The target is a HigB family toxin of a type II toxin-antitoxin system from Shewanella.

Target sequence: MRLLGQIKLKATQECGSDIGLWIAIWIGELSFANWKETNDVLEAYPRVEQKGANVFVFPVSDSSHRIKILLSFEKGTALIQEVYKNE

Starting antibody Fv, numbered sequentially along each chain: VH: EVQLQQSGPGLVKPSQTLSLTCAISGDFISNNVVVLNWIRQSPSRGLEWLGRTYYNFKWYNDYAVSVKSRITINPDTSKNQFSLQLNSVTPEDTAVYYCARFEGRLLRSRTIITKAVWGQGTMVTVSS VL: QAVVTQPASVSGSPGQSITISCTGTSSEVGDYFIVSWYQQHPGKAPKLIIYEVNKRQSGISYRFSGSKSGNTASLTISGLQAEDEANYYCSSASYPGSFGGGTKVTVL

Modelled complex:
């Protein structure tokens, strides 16, 4: 997948050691992923929550941080829409 | 095949800085994130992770809480090396110090290590 | 504190099978309990032998196998040989990878 909007990760990558490395590995895995449909996403990331037709929310490690992305399976793109903390 | 070669003094006086270097040789292409670590081992504490550095558009460093105020890890890409500096050492810092190159991935939202290569180890004694 | 717990020692005779346990916390269960195993001979660095619970690193003998049930992982060494006498460490799949206290394997 082509990962777009990575600048939105910057503040969260600097929050703590476990979070920063997790995000670094996650970026690499999304960039190399070849997802064709929703089931591919859910098989790779069982804790992902679908919030719309092509909107997925990734829990960051065991933290309260979340990454919300919009996927286009047709275009092979992943757009980061929001990075936030559930409190 | 990747190999790690350590260098640095084996004896350091109390209150001084422990300084070690790890040279990486060979070319190992990986699609996984590469993490460069320092780990030490003593009879009283066993294996103790000290810190790491890794590249993700810039270099990031993470340090163990126990040494965070005294430790610095620096990558040197021009020499294909990375270093450890531990300030204000005491006899409790006496240990065998290892550098290690790990490769990681995600499984079940967990960071797992899929490959590991360690340096030969350096016995460092902190004594007057 | 260690996230995982190992016995201090295990012994066996040549040709026997031995098993080393590695027990995680109660939150480390099912598909989320993932361990690696390291072998360390005296004076040498640790060597990764098993990752992702049961996958052998390249060049590691088939005599070494890993498994898990619940929050307990196991390393089994079949056909025990004198060269297997070493310390064995498990590490949980959490950053930075908490190491167990190690298990000394003695070949009688």
């Amino acid at each position: 997948m082509r990962l777009l909007g990575q600048i939105k990760l910057k503040a969260t990558q600097e929050c703590g050691s476990d979070i920063g490395l997790w995000i670094a590995i996650w970026i690499g895995e999304l960039s190399f992923a070849n997802w064709k449909e929703t089931n591919d996403v859910l098989e790779a990331y069982p804790r992902v929550e679908q919030k719309g037709a092509n909107v997925f929310v990734f829990p960051v490690s065991d933290s309260s941080h979340r990454i919300k992305i919009l996927l286009s399976f047709e275009k092979g793109t992943a757009l980061i829409q929001e990075v936030y903390k559930n409190e | 095949e990747v190999q790690l070669q350590q260098s640095g003094p084996g004896l350091v006086k109390p209150s001084q800085t422990l300084s070690l270097t790890c040279a990486i040789s060979g070319d190992f292409i990986s699609n996984n994130v590469v993490v460069l670590n320092w780990i030490r081992q003593s009879p009283s504490r066993g294996l103790e992770w000290l810190g790491r550095t890794y590249y993700n558009f810039k270099w990031y460093n993470d340090y163990a809480v126990s040494v965070k105020s005294r430790i610095t890890i620096n990558p040197d890409t021009s020499k294909n090396q990375f270093s450890l500096q531990l300030n204000s050492v005491t006899p409790e810092d006496t240990a065998v110090y290892y550098c290690a190159r790990f490769e990681g991935r995600l499984l079940r939202s967990r960071t797992i290590i899929t490959k590991a290569v360690w340096g030969q180890g350096t016995m460092v004694t902190v004594s007057s | 504190q260690a996230v995982v717990t190992q016995p201090a020692s295990v012994s066996g005779s040549p040709g026997q099978s031995i098993t080393i346990s590695c027990t995680g916390t109660s939150s480390e269960v099912g598909d989320y309990f993932i361990v690696s195993w390291y072998q360390q001979h005296p004076g040498k660095a640790p060597k990764l032998i098993i990752y992702e619970v049961n996958k052998r690193q390249s060049g590691i003998s088939y005599r070494f196998s890993g498994s898990k049930s619940g929050n307990t992982a196991s390393l089994t060494i079949s056909g025990l040989q004198a060269e297997d006498e070493a310390n064995y460490y498990c590490s949980s799949a959490s950053y930075p990878g908490s190491f167990g206290g190690g298990t000394k394997v003695t070949v009688l």

All structures and outcomes described here are computational predictions of the interface, not measurements.

## Trial 1: Heavy 52, 60 and 106

The first trial makes heavy Arg52Thr/Tyr60Phe/Leu106Pro. In CDR-H2, Arg52 hydrogen-bonds to the target's Ser17 backbone and touches its Leu21, while Tyr60 meets target Gln13. Leu106, in CDR-H3, nestles among target Trp22, Ile25, Trp26, Glu29 and Tyr45, with a backbone hydrogen bond to Glu29.

The design ranks far lower, and the starting antibody remains the working design. No reliable pose emerges. Proline cannot donate a backbone hydrogen bond, which may contribute.

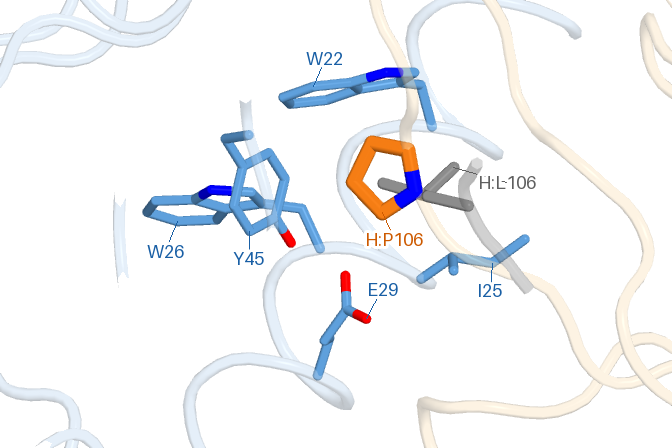
Heavy Leu106Pro with target Trp22, Ile25, Trp26, Glu29 and Tyr45, showing the old side chain in gray, the new in orange and the target in blue. Here and below, any dashes link polar atoms that lie close in one sampled model; some don't hold up in repeat predictions, and the text doesn't count them.

## Trial 2: Heavy 109

Heavy Ser109Asn alters a CDR-H3 residue whose backbone hydrogen-bonds to target Trp22.

Predicted affinity increases, and the substitution is carried forward. Asn109 keeps that bond, packs against target Trp22 and Arg47, and hydrogen-bonds to the target backbone at Pro59 and Ser61. The amide probably reaches polar groups too distant for serine.

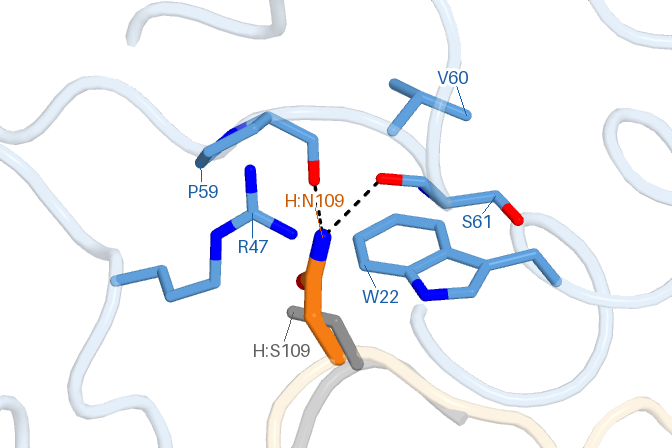
Heavy Ser109Asn with target Trp22, Arg47, Pro59 and Ser61.

## Trial 3: Heavy 54 and 109, light 32

Heavy Tyr54Phe/Asn109Gly is combined with light Tyr32Arg. Tyr54 lies against target Gly20, Leu21 and Ala24 and hydrogen-bonds to the Leu21 backbone. Asn109 holds the contacts just described, and light Tyr32 hydrogen-bonds to target Arg47.

The modelled interface deteriorates, so the working design stands. Phe54 loses its hydrogen bond, Gly109 keeps only the backbone bond, and light Arg32 pairs with target Asp62 instead. Given the previous trial, losing the asparagine is a likely cost.

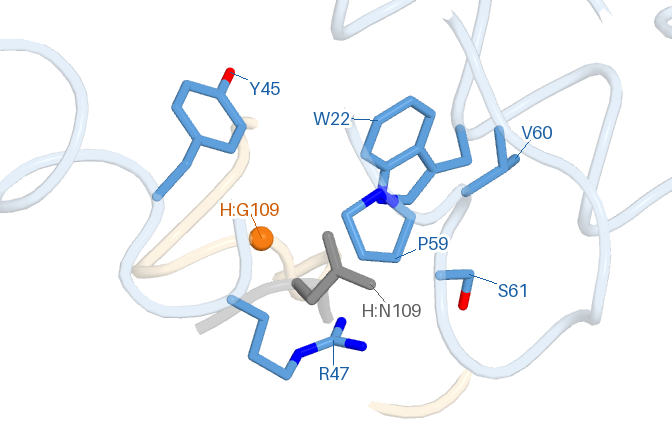
Heavy Asn109Gly with target Trp22, Arg47, Pro59 and Ser61.

## Trial 4: Heavy 104, 108 and 110

Heavy Gly104Tyr/Arg108Asn/Arg110Lys falls entirely within CDR-H3. Gly104 grazes target Ile25, Arg108 has no stable partner, and Arg110 forms a salt bridge with target Asp62.

This combination ranks higher and becomes the working design. Tyr104 packs against Ile25, Lys110 preserves the salt bridge, and Asn108 remains unengaged. Heavy Phe57 also gains target Ile27, although Asn109 loses its backbone bond. Covering hydrophobic Ile25 plausibly helps, but no substitution is tested separately.

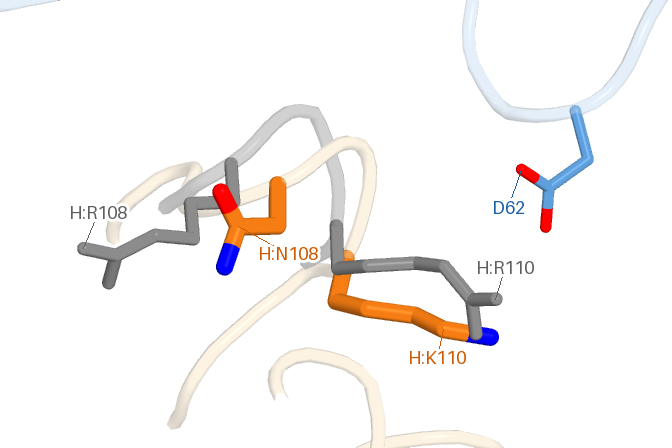
Heavy Arg110Lys and Arg108Asn with target Asp62.

## Trial 5: Heavy 33

Heavy Val33Met lengthens a CDR-H1 side chain resting on target Ala24.

Predicted affinity is essentially unchanged, and valine stays. Methionine reaches target Gly28 and Phe32 instead, apparently trading one nonpolar contact for a comparable one.

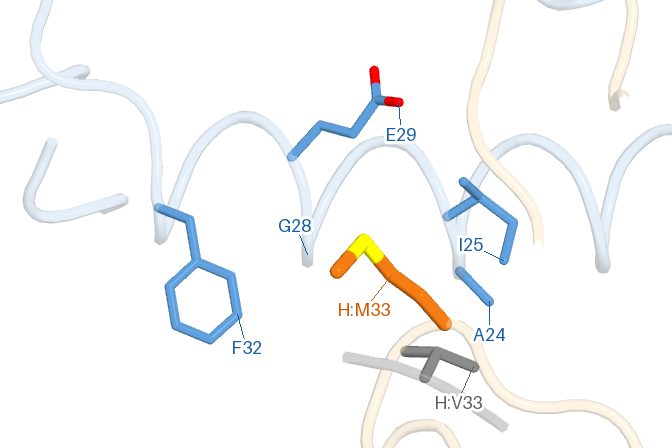
Heavy Val33Met with target Ala24, Gly28 and Phe32.

## Trial 6: Heavy 54, 105 and 106

In heavy Tyr54Phe/Arg105Lys/Leu106Asn, Tyr54 starts against target Gly20, Leu21 and Ala24, Arg105 skims Ile25 and Glu29, and Leu106 fills its pocket around Trp22 and Trp26.

The variant ranks lower and is set aside. Phe54 loses Ala24 and its hydrogen bond, while Lys105 stays peripheral. Asn106 bonds to the Trp22 backbone but no longer packs against Trp26 or Glu29. An amide may be poor compensation in so hydrophobic a site.

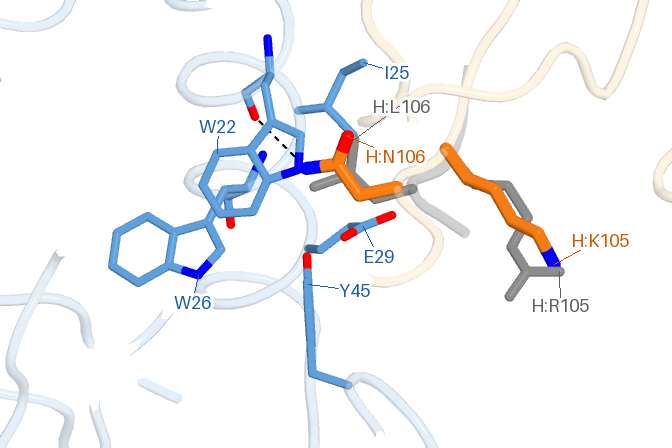
Heavy Leu106Asn and Arg105Lys with target Trp22, Ile25, Trp26, Glu29 and Tyr45.

## Trial 7: Heavy 54, 106 and 109

Heavy Tyr54Ser/Leu106Phe/Asn109Ser replaces the ring over target Gly20 and Leu21, the pocket leucine, and the asparagine now bonded to the target's Ser61 backbone.

Predicted affinity decreases sharply, and nothing is retained. Ser54 makes no lasting contact, and Ser109 bonds only to Trp22. Phe106 touches the same residues as leucine but lacks the backbone bond to Glu29. Each loss could contribute.

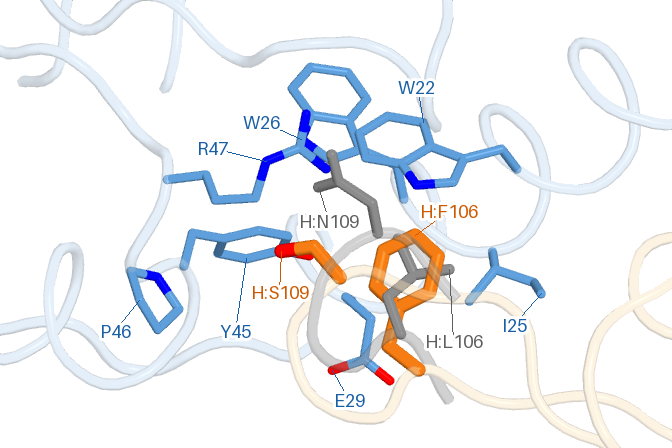
Heavy Leu106Phe and Asn109Ser with target Trp22, Ile25, Trp26, Glu29 and Tyr45.

## Trial 8: Heavy 33, 106 and 111

Next comes heavy Val33Leu/Leu106Val/Thr111Trp. Val33 touches target Ala24, Leu106 occupies its pocket, and Thr111, in CDR-H3, meets target Ile25.

The modelled interface deteriorates markedly, leaving the working design in place. Yet Leu33 reaches Gly28 and Phe32, Val106 keeps leucine's partners, and Trp111 spreads across Asp18, Leu21, Trp22 and Ile25. These contacts do not explain the result, although tryptophan's bulk might displace CDR-H2, where heavy Asn56, Phe57 and Tyr60 lose interactions.

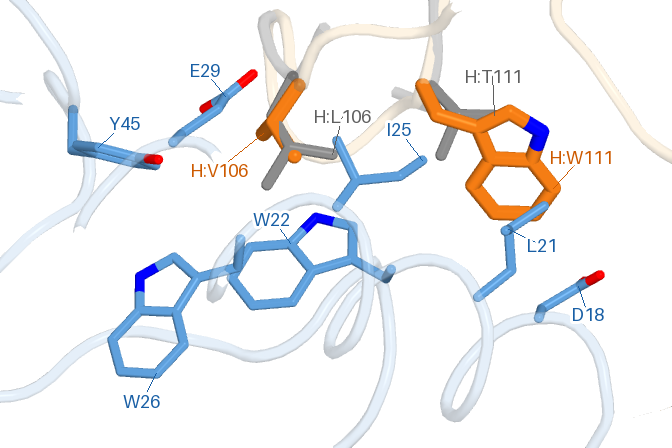
Heavy Leu106Val and Thr111Trp with target Asp18, Leu21, Trp22, Ile25 and Trp26.

## Trial 9: Heavy 28

Heavy Phe28Ser removes a CDR-H1 ring that has no consistent contact with the target.

The ranking holds about level, and the substitution is not adopted. Serine is equally unengaged, suggesting that this position lies outside the interface.

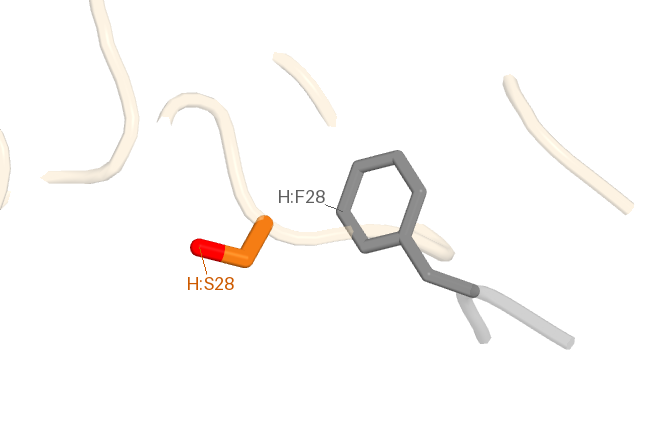
Heavy Phe28Ser, with the old binder laid onto the new pose and no target residue near enough to draw.

## Trial 10: Heavy 58, 105 and 106

Heavy Lys58Arg/Arg105Ser/Leu106Tyr changes the lysine paired with target Glu14, the arginine brushing Ile25 and Glu29, and the pocket leucine.

With a steep decrease in predicted affinity, the variant is discarded. It yields no trustworthy pose, so any crowding of the pocket by tyrosine remains conjecture.

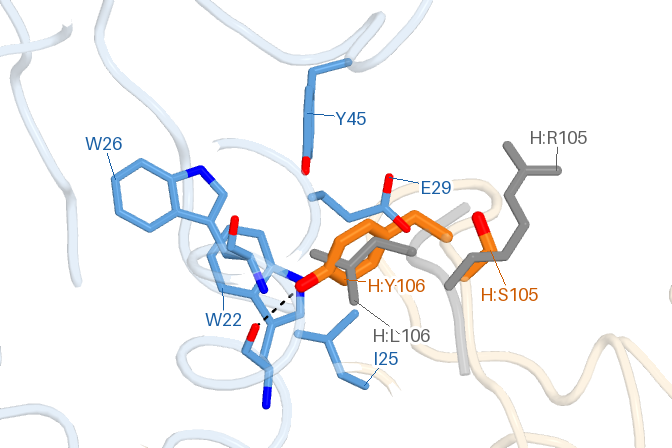
Heavy Leu106Tyr and Arg105Ser with target Trp22, Ile25, Trp26, Glu29 and Tyr45.

## Trial 11: Heavy 33, 54 and 111

Heavy Val33Met/Tyr54Phe/Thr111Pro revisits Val33 on target Ala24, Tyr54 on Gly20, Leu21 and Ala24, and Thr111 on Ile25.

The modelled interface improves, and all three substitutions enter the working design. Met33 touches Gly28, Phe54 keeps Gly20 and Leu21, and Pro111 covers both Leu21 and Ile25. Heavy Asn109 also gains hydrogen bonds to Trp22. Since Val33Met alone is neutral and Phe54 sheds contacts, proline is a plausible but unproven contributor, perhaps by stiffening the loop.

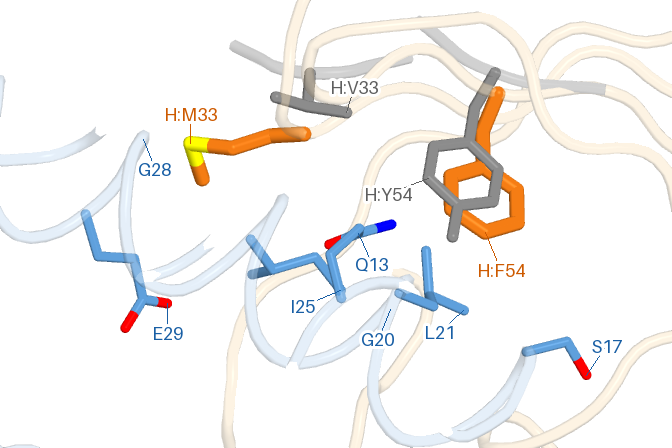
Heavy Tyr54Phe and Val33Met with target Gly20, Leu21, Ile25 and Gly28.

## Trial 12: Heavy 55, 60 and 106

Heavy Tyr55Asp/Tyr60Phe/Leu106Ala involves Tyr55, which just reaches target Ala24, Tyr60, now hydrogen-bonded to target Glu14, and the pocket leucine.

The design ranks much lower and is dropped. Asp55 remains marginal, Phe60 shifts to Gln13 without a hydrogen bond, and Ala106 packs only against Trp22 and Ile25. An underfilled pocket and the missing hydroxyl are both credible causes.

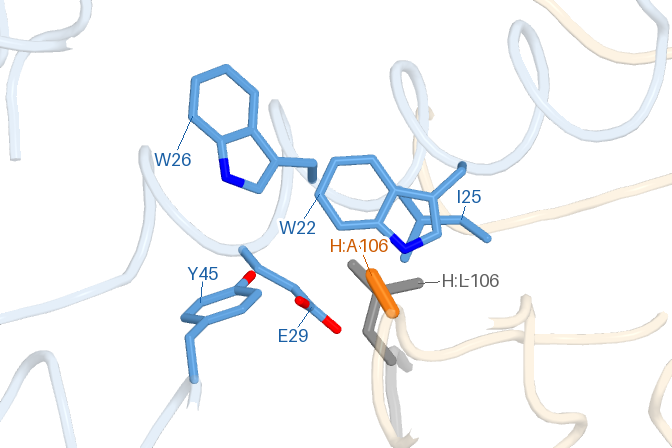
Heavy Leu106Ala with target Trp22, Ile25, Trp26, Glu29 and Tyr45.

## Trial 13: Heavy 32, 104 and 106

Before heavy Asn32Leu/Tyr104Ile/Leu106Asn, Asn32 lightly touches the target helix between Ala24 and Gly28, Tyr104 rests on Ile25, and Leu106 sits in its pocket.

Predicted affinity decreases greatly, and the working design is kept. Leu32 packs against Ile27 and Gly28, and Ile104 retains Ile25. Asn106 bonds to Trp22 and Tyr45 but loses Trp26 and Glu29, while heavy Asn109 releases Trp22. Polar bonds again seem unable to replace leucine's fit.

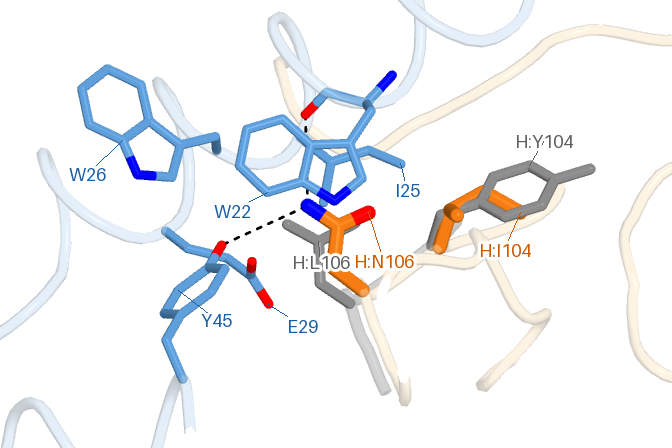
Heavy Leu106Asn and Tyr104Ile with target Trp22, Ile25, Trp26, Glu29 and Tyr45.

## Trial 14: Heavy 60 and 106, light 32

Heavy Tyr60Arg/Leu106Thr accompanies light Tyr32Ile. The heavy and light tyrosines hydrogen-bond to target Glu14 and Arg47 respectively, and Leu106 fills the pocket.

The interface deteriorates severely in the model, so none is carried forward. Arg60 forms a salt bridge with Glu14, but light Ile32 disengages, and Thr106, though bonded to Glu29, packs only against Tyr45. The lost contacts probably outweigh the new charge pair.

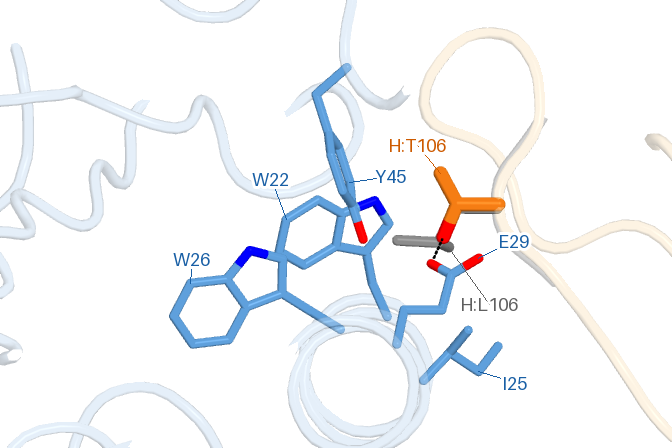
Heavy Leu106Thr with target Trp22, Ile25, Trp26, Glu29 and Tyr45.

## Trial 15: Heavy 111

Heavy Pro111Lys replaces the proline lying on target Leu21 and Ile25.

This single substitution ranks far lower, and proline stays. Lysine keeps both contacts, adds Trp22 and forms a salt bridge with Asp18, while heavy Asn109 loses a hydrogen bond to Trp22. The contacts alone hardly explain such a drop. Loop flexibility, or the cost of partly burying a long charged chain, may be responsible.

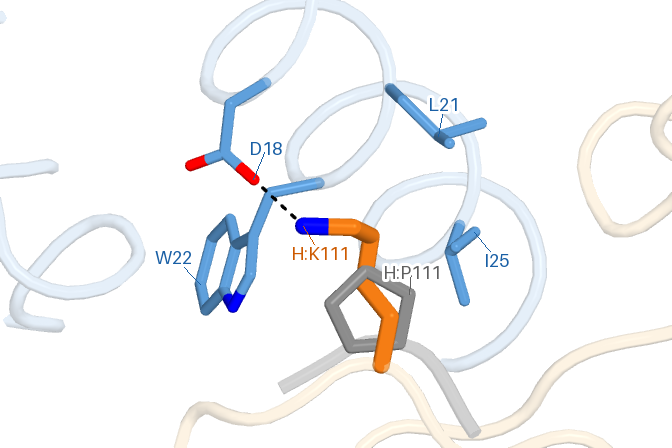
Heavy Pro111Lys with target Asp18, Leu21, Trp22 and Ile25.

## Trial 16: Heavy 54, 60 and 106

Heavy Phe54Tyr/Tyr60Thr/Leu106Tyr alters the ring on target Gly20 and Leu21, the tyrosine bonded to Glu14, and the pocket leucine.

Predicted affinity decreases substantially, and the variant is not kept. Tyr54 recovers Ala24 and its bond to the Leu21 backbone, but Thr60 loses Glu14, and Tyr106 misses Trp26 despite bonding to the Trp22 backbone. A poorly seated ring at 106 and the shortened side chain at 60 are possible causes.

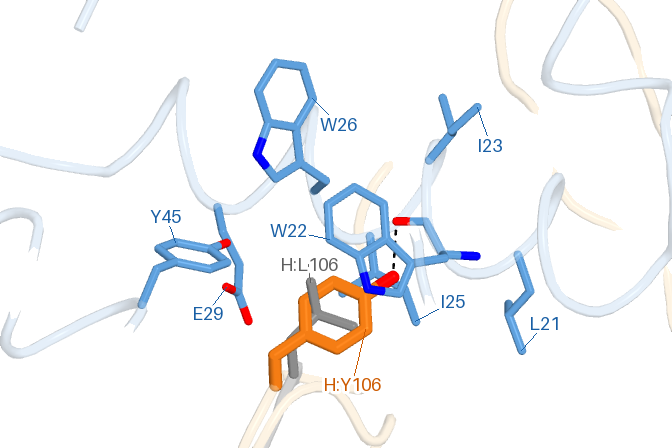
Heavy Leu106Tyr with target Trp22, Ile25, Trp26, Glu29 and Tyr45.

## The resulting design

The best design is that of trial 11, carrying heavy Val33Met/Tyr54Phe/Gly104Tyr/Arg108Asn/Ser109Asn/Arg110Lys/Thr111Pro. It ranks far higher than the start, and its interface is predicted with confidence.

Final sequence: VH: EVQLQQSGPGLVKPSQTLSLTCAISGDFISNNMVVLNWIRQSPSRGLEWLGRTFYNFKWYNDYAVSVKSRITINPDTSKNQFSLQLNSVTPEDTAVYYCARFEYRLLNNKPIITKAVWGQGTMVTVSS VL: QAVVTQPASVSGSPGQSITISCTGTSSEVGDYFIVSWYQQHPGKAPKLIIYEVNKRQSGISYRFSGSKSGNTASLTISGLQAEDEANYYCSSASYPGSFGGGTKVTVL

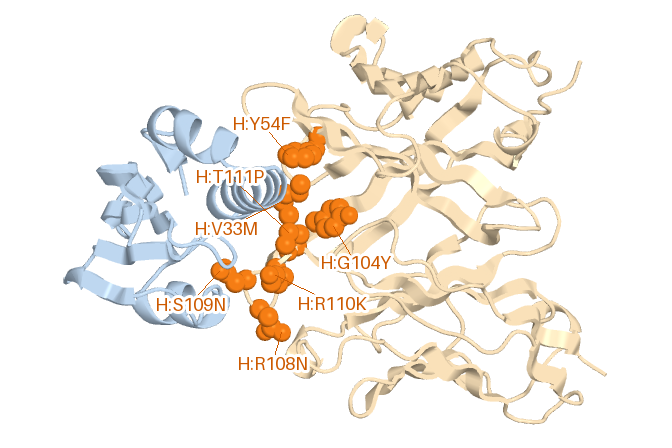
The final complex, with the target pale blue, the binder pale orange and side chains differing from the start as orange spheres.

The predictions favor a binder that covers the target's hydrophobic helical face, from Gly20 to Glu29, chiefly with CDR-H3. Leucine appears best suited to heavy 106, among target Trp22, Ile25, Trp26 and Tyr45. Every design replacing it ranks lower, though always with other substitutions present. Asparagine at heavy 109, reaching the target backbone at Pro59 and Ser61, is the only gain shown in isolation. Compact proline at heavy 111 and aromatic rings at heavy 54 and 104 complete the nonpolar cover.

Around this core, the favored design keeps polar partners: heavy Lys58 and Tyr60 for target Glu14, heavy Lys110 for target Asp62, and light Tyr32 for target Arg47. Heavy 28 and 33 appear more tolerant. The predictions argue against smaller, polar or aromatic replacements at heavy 106, shortening heavy 109, and lysine or perhaps any bulky residue at heavy 111, even when these add hydrogen bonds or a salt bridge.